# Tuning a minibinder against an RGS domain-containing protein

The target is an RGS domain-containing protein from Actinopterygii: MESENSLEVPERSGRPTPHEAQEWGRSLEALLSHHNGIQAFRSFLRSEFSEENIEFWVACQDYRATKSAAKVVPKARKIYSEYISIQAPKEINLDSQTREAITHSLAHPTMCCFNAAQRRVYSLMEKDSYPRFLKSQMYQDLIGSGQR

The starting minibinder: MSESKRKEIEARIKQLKENGKLVEKFKEEGELDEEEAYEIVRFLTKLAGPDPEIYEVKVAMKEVQKDRSYLDELIELLFKMIEKLIKKFEEELQ

This is the structural model for those sequences.
Amino acid sequence: MESENSLEVPERSGRPTPHEAQEWGRSLEALLSHHNGIQAFRSFLRSEFSEENIEFWVACQDYRATKSAAKVVPKARKIYSEYISIQAPKEINLDSQTREAITHSLAHPTMCCFNAAQRRVYSLMEKDSYPRFLKSQMYQDLIGSGQR
Amino acid sequence: MSESKRKEIEARIKQLKENGKLVEKFKEEGELDEEEAYEIVRFLTKLAGPDPEIYEVKVAMKEVQKDRSYLDELIELLFKMIEKLIKKFEEELQ
Repeated sequence: MESENSLEVPERSGRPTPHEAQEWGRSLEALLSHHNGIQAFRSFLRSEFSEENIEFWVACQDYRATKSAAKVVPKARKIYSEYISIQAPKEINLDSQTREAITHSLAHPTMCCFNAAQRRVYSLMEKDSYPRFLKSQMYQDLIGSGQR
Repeated sequence: MSESKRKEIEARIKQLKENGKLVEKFKEEGELDEEEAYEIVRFLTKLAGPDPEIYEVKVAMKEVQKDRSYLDELIELLFKMIEKLIKKFEEELQ
């Protein structure tokens, strides 16, 4: 059986098509539903000096998906030290009341203990970063608007 | 206000003053440590929220990477944002 196209390089998995990128423009939810969307948005947030927001959001998704009871406490403490604690390396923008509630939950963390913080970060991204992403040259190149 | 909130505000003022010392060092040396400047701008971005002046800082930070003549502008914008945030937090302590 002959190779169909030995001179062509197949398009690599994980690279977004213009159609996939256009779907991300429908909502932040659509953007964050795909690995490629998360990676493109993370790259944009890095250029906007706010990459911790998407990193925290993703960490919270992983935390809620945890099935092993033995892993819940270590994961919660890792998220806290990386994103929540005052002056954490990737501290997110939280009010003190939300931070205190999370701090008190660390002895016996629930699966929902980061939910309020995750919603706040999502709201910050939706109101500011996401509209800027849609106007960015990065996104416009992905959807091909500069081709014509 | 709660003692926890007061301690948070005091920690933010301390960090802002430490960042101001780093910015003064950039001014005195006439050069930028890119990693330190990136982290300062990331910290300020978080604290500034929707303040439109943070976007001027971000633009200047990107331009200095291409054209070093933007260094003086970046330094002035960094001092301005740091001073604004310190004043905001000091008012919250009252």

All structures and binding effects here are computed predictions, and none has been measured.

## Q15→Y and R42→H

What happens with tyrosine at 15 in binder helix 1 and histidine at 42 in helix 2? The mutant badly underperforms the starting design, our reference, in silico. It cannot be placed reliably, so only the old contacts offer clues. Q15 just grazes the target's Q87, whereas R42 lies against the target's F49, pairs with its E52 and hydrogen-bonds to its P89 backbone. Shorter and mostly uncharged, histidine probably cannot cover all that.

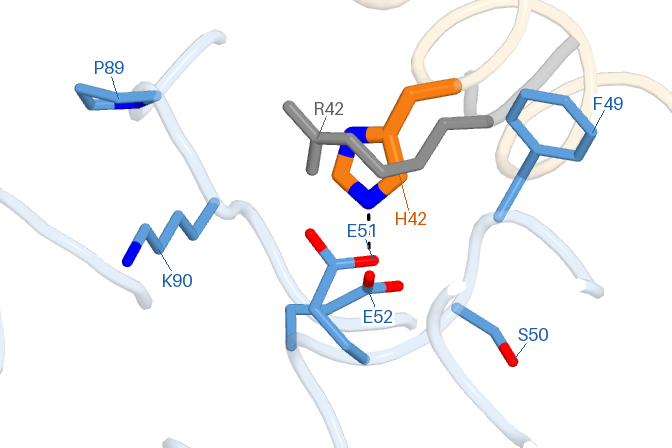
R42→H, with the old side chain gray, the new one orange, and target residues including F49, E52 and P89 blue. The close-ups each come from a single predicted structure, whose polar contacts are dashed; the text counts only contacts that most of the models share.

## K5→M, K46→E and Y55→R

How does the binder take a swap in each of helices 1, 2 and 3? The set is predicted to be very harmful, leaving no trustworthy pose. In the reference, K46 forms a salt bridge with the target's E91 and Y55 hydrogen-bonds to its D128 and R132. Glutamate beside E91 and arginine beside R132 could both be repelled.

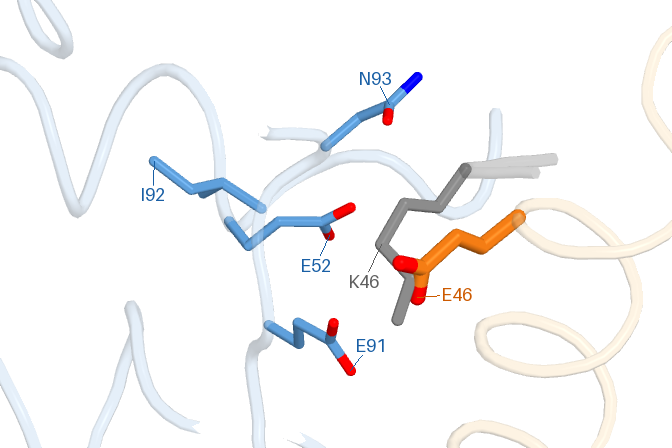
K46→E with target residues E91, I92 and N93.

## K5→G and R42→K

Can glycine serve in helix 1 and lysine in helix 2? The modelled interface deteriorates. Binder K42 forms salt bridges with the target's E51 and E52 but loses arginine's hydrogen bond to the P89 backbone, so charge alone may not suffice. G5 hardly reaches the target's S96 and may also loosen its own helix.

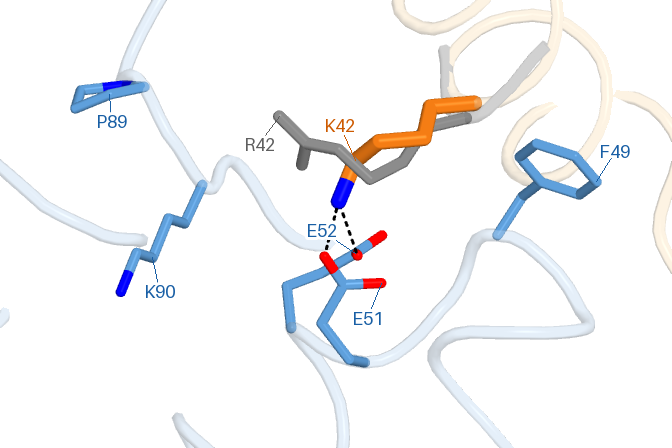
R42→K with target residues F49, E51, E52 and P89.

## A11→E, Y38→M and R42→K

What if that lysine comes with glutamate in helix 1 and methionine in helix 2? This mutant underperforms heavily in silico. Binder E11 gains a hydrogen bond to the target's Q87, but M38 lacks tyrosine's bond to the target's R46 backbone, and K42 retains only its contact with F49. The polar losses from helix 2 plausibly outweigh the gain.

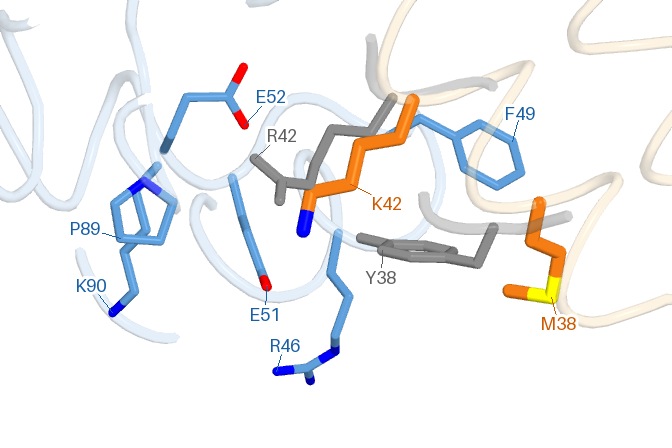
R42→K and Y38→M with target residues R46, F49, E52 and P89.

## R42→Y and K46→L

Could neighboring turns of helix 2 carry uncharged residues? The pair is predicted to be severely harmful, and the binder's placement becomes uncertain. Both swaps remove salt bridges, to the target's E52 and E91 respectively, and their effects cannot be separated.

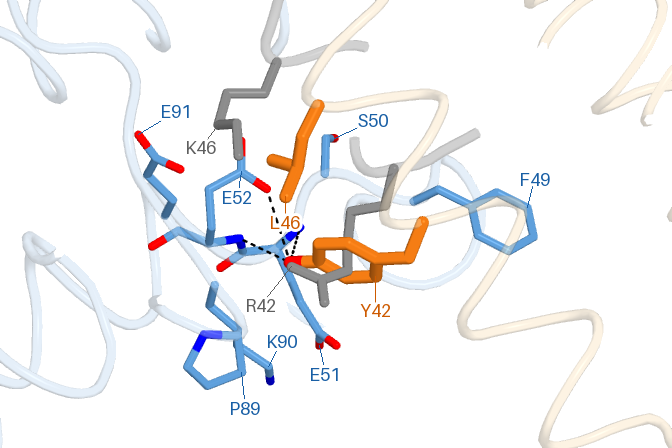
R42→Y and K46→L with target residues F49, E52 and E91.

## K5→S, T45→R and K58→Y

What comes of serine in helix 1, arginine in helix 2 and tyrosine in helix 3? The modelled interface deteriorates sharply. Binder S5 hydrogen-bonds to the target's S96, and R45 pairs with its D128, though close to the positive R132. Meanwhile Y58 gives up lysine's salt bridge and backbone bond to the target's E48, and binder K62 loses its bridge there too. Leaving E48 without these partners may be the main cost.

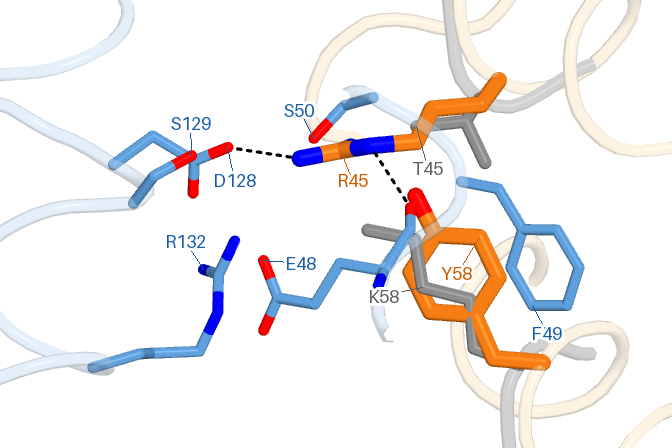
T45→R and K58→Y with target residues E48, F49, D128 and R132.

## E8→K, Q15→N and Y55→R

How does a charge reversal in helix 1 fare alongside asparagine at 15 and arginine at 55? In silico, the mutant greatly underperforms. Binder E8 pairs with the target's R99, whereas K8 brings like charge near it and bridges to E91, which binder R12 releases. Neither N15 nor R55 holds on to the target, so tyrosine's bonds to D128 and R132 vanish too.

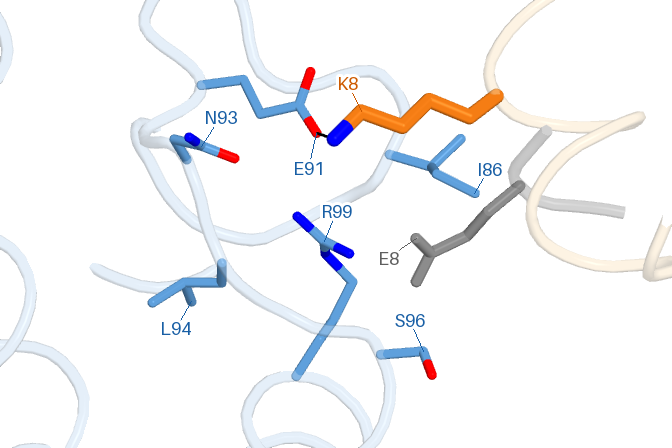
E8→K with target residues I86, E91 and R99.

## Y38→E and R42→F

Does it matter where helix 2 carries its aromatic ring? These swaps are predicted to be very harmful, with no dependable pose. Binder Y38 ordinarily rests against the target's F49, a greasy surface that glutamate would probably suit poorly. Phenylalanine at 42 cannot supply arginine's charge or side-chain hydrogen bonds.

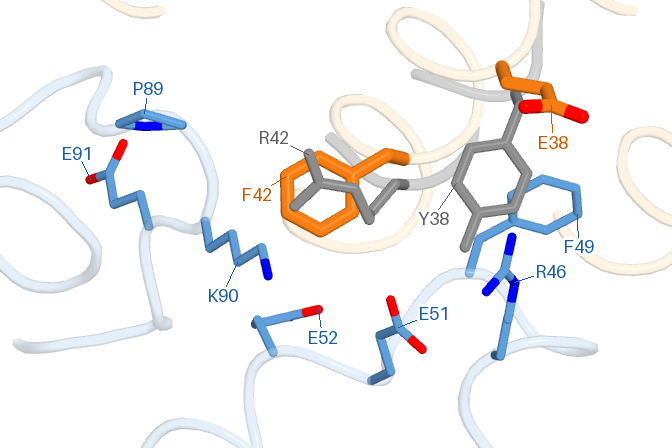
R42→F and Y38→E with target residues R46, F49, E52 and P89.

## E8→I, K46→Y and Y55→F

What do more hydrophobic side chains on all three helices bring? The mutant underperforms in silico. Binder Y46 hydrogen-bonds to the target's E91 and I92 backbone, but I8 merely brushes its I86 and R99. F55 loses lasting contact altogether, suggesting that tyrosine's hydroxyl holds the ring beside the target's D128 and R132.

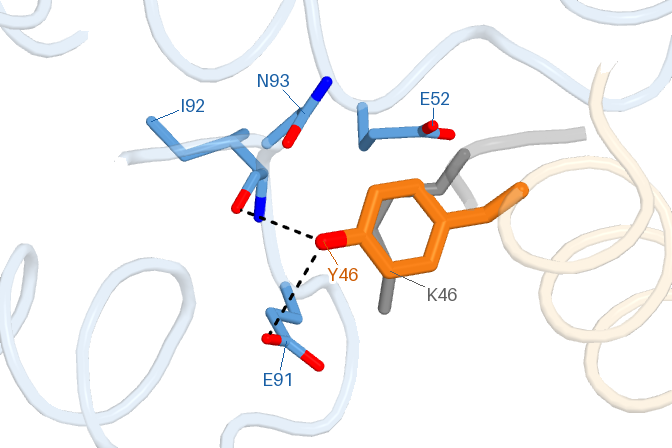
K46→Y with target residues E91, I92 and N93.

## K5→A, E8→Q and K62→R

What follows from alanine and glutamine in helix 1, with arginine in helix 3? The modelled interface improves, and all three swaps enter the reference. Binder Q8 trades the salt bridge with the target's R99 for a hydrogen bond and adds one to the L94 backbone, as an amide can both accept and donate. R62 keeps lysine's links to the target's S47 and E48 and also meets F49, while A5 scarcely contacts S96. No swap can be credited alone.

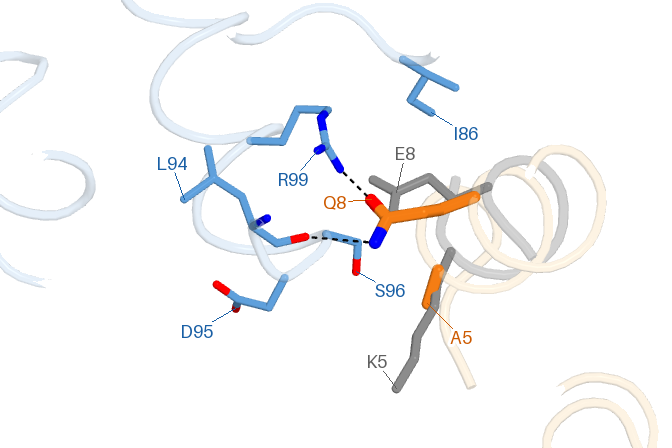
E8→Q and K5→A with target residues I86, L94, S96 and R99.

## S4→E and R42→I

Is there a place for glutamate early in helix 1 and isoleucine in helix 2? Together they are predicted to be harmful. Binder S4 hydrogen-bonds to the target's E100, but E4 sets a like charge against it. I42 touches only the target's F49, and the binder's salt bridges to E52 and E91 disappear.

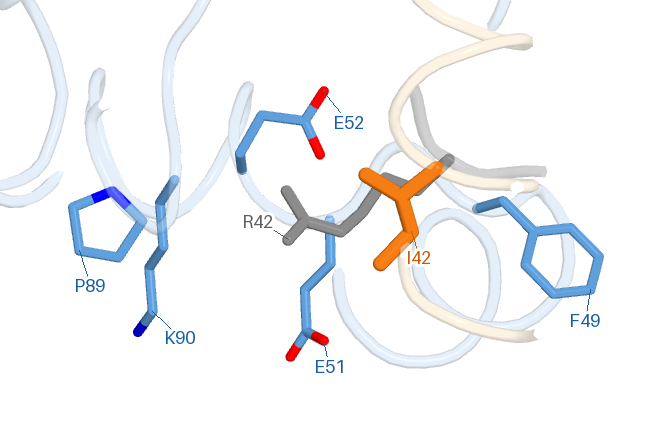
R42→I with target residues F49, E52 and P89.

## A5→L and K46→F

How do leucine in helix 1 and phenylalanine in helix 2 compare? The modelled interface deteriorates greatly. Binder F46 still covers the target's E91, I92 and N93, but without lysine's salt bridge or the backbone hydrogen bonds. L5 finds no lasting partner, and binder S4 and Q8 lose their bonds to the target's E100 and L94, suggesting that helix 1 sits less well.

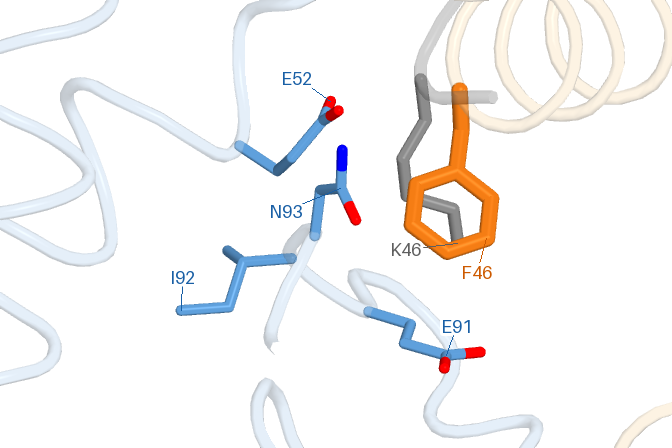
K46→F with target residues E91, I92 and N93.

## K46→M and V59→D

What about methionine in helix 2 with aspartate in helix 3? This mutant outperforms the reference in silico and replaces it, carrying both swaps forward. Binder M46 loses the salt bridge to the target's E91 but still lies along that loop, keeping its own backbone bond to N93. Binder R42 gains a bond to the E91 backbone. A flexible, unbranched chain may fit here without needing charge. Position 59 makes no persistent target contact either way, so its contribution is unclear.

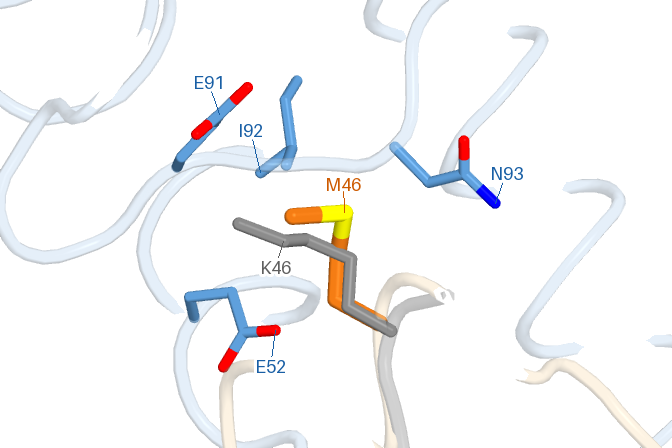
K46→M with target residues E91, I92 and N93.

## A5→E and M46→F

Can a ring stand in for that methionine, with glutamate in helix 1? The combination is predicted to be harmful. The contacts explain little: binder F46 keeps methionine's partners, and E5, like alanine, only skims the target's S96. Binder R42 does lose touch with the target's K90, perhaps because of the bulkier neighbor.

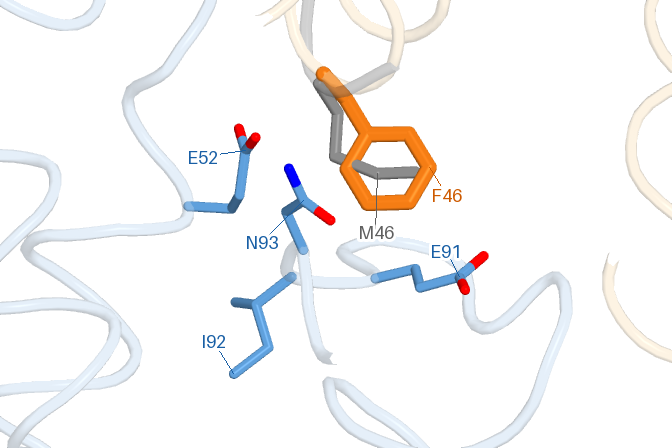
M46→F with target residues E91, I92 and N93.

## Y38→F and M61→K

What if helix 2 loses a hydroxyl and helix 3 gains a charge? The mutant underperforms by a wide margin in silico and has no reliable pose. Binder Y38 and M61 both rest against the target's F49 in the reference. Burying lysine there could be costly, though the missing hydroxyl may also matter.

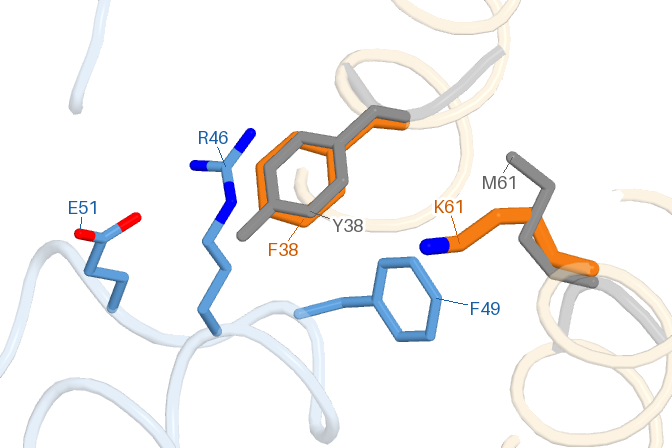
Y38→F and M61→K laid onto the reference's pose, with target residues R46, F49 and E51.

## V41→N, T45→V and R62→I

How does the binder respond to rearranged polarity in helix 2 and isoleucine in helix 3? The modelled interface deteriorates. Binder N41 and V45 both contact the target's F49, although an amide is probably a poorer neighbor for that ring. I62 drops arginine's links to the target's S47 and E48, and binder K58 loses its bond to the E48 backbone.

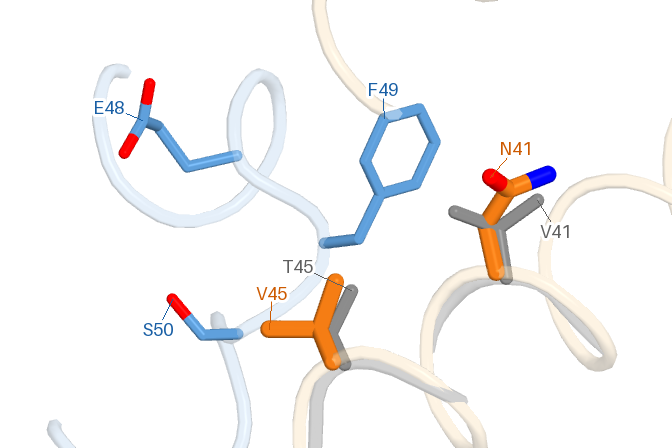
T45→V and V41→N with target residues E48, F49 and S50.

## K58→M and R62→S

What do methionine and serine do on adjacent turns of helix 3? They are predicted to be highly harmful. Binder M58 still lies against the target's E48 and F49, but S62 falls out of contact. Both positions lose their salt bridges to E48 and their bonds to the target backbone, which nonpolar contact apparently cannot replace.

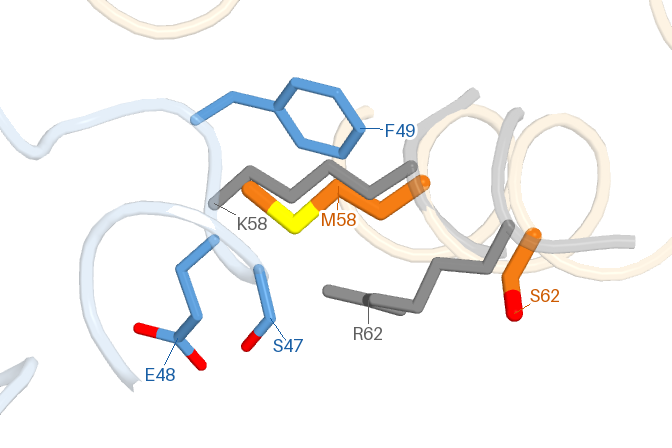
K58→M and R62→S with target residues S47, E48 and F49.

## What this target wants

The best design carries K5→A, E8→Q, K46→M, V59→D and K62→R, and far outperforms the start in silico, with a confidently modelled interface: MSESARKQIEARIKQLKENGKLVEKFKEEGELDEEEAYEIVRFLTMLAGPDPEIYEVKDAMREVQKDRSYLDELIELLFKMIEKLIKKFEEELQ

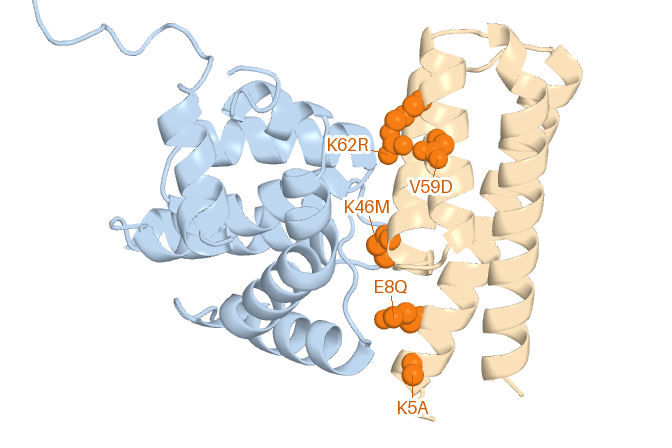
The final complex, with the target pale blue, the binder pale orange and side chains that differ from the start as orange spheres.

Every mutant combines swaps, so preferences at single positions are inferences. The predictions favor surrounding the target's F49 with aromatic or nonpolar side chains at binder Y38, V41 and M61. Beside these, they favor long, positive side chains: R42 for the target's E52 and nearby loop backbone, and K58 and R62 for its E48.

Elsewhere they favor flexible methionine at binder 46 along the target's E91–N93 loop, and tyrosine at 55 for its D128 and R132. On binder helix 1, S4 and Q8 supply neutral hydrogen bonds to the target's E100, L94 and R99, while R12 pairs with its E91.

The predictions argue against replacing binder R42, even with lysine, and against rings at 46, charges at 38 or 61, and removing the hydroxyl at 55. They also disfavor placing like charges beside the target's R99 or E100, or leaving its E48 without positive partners.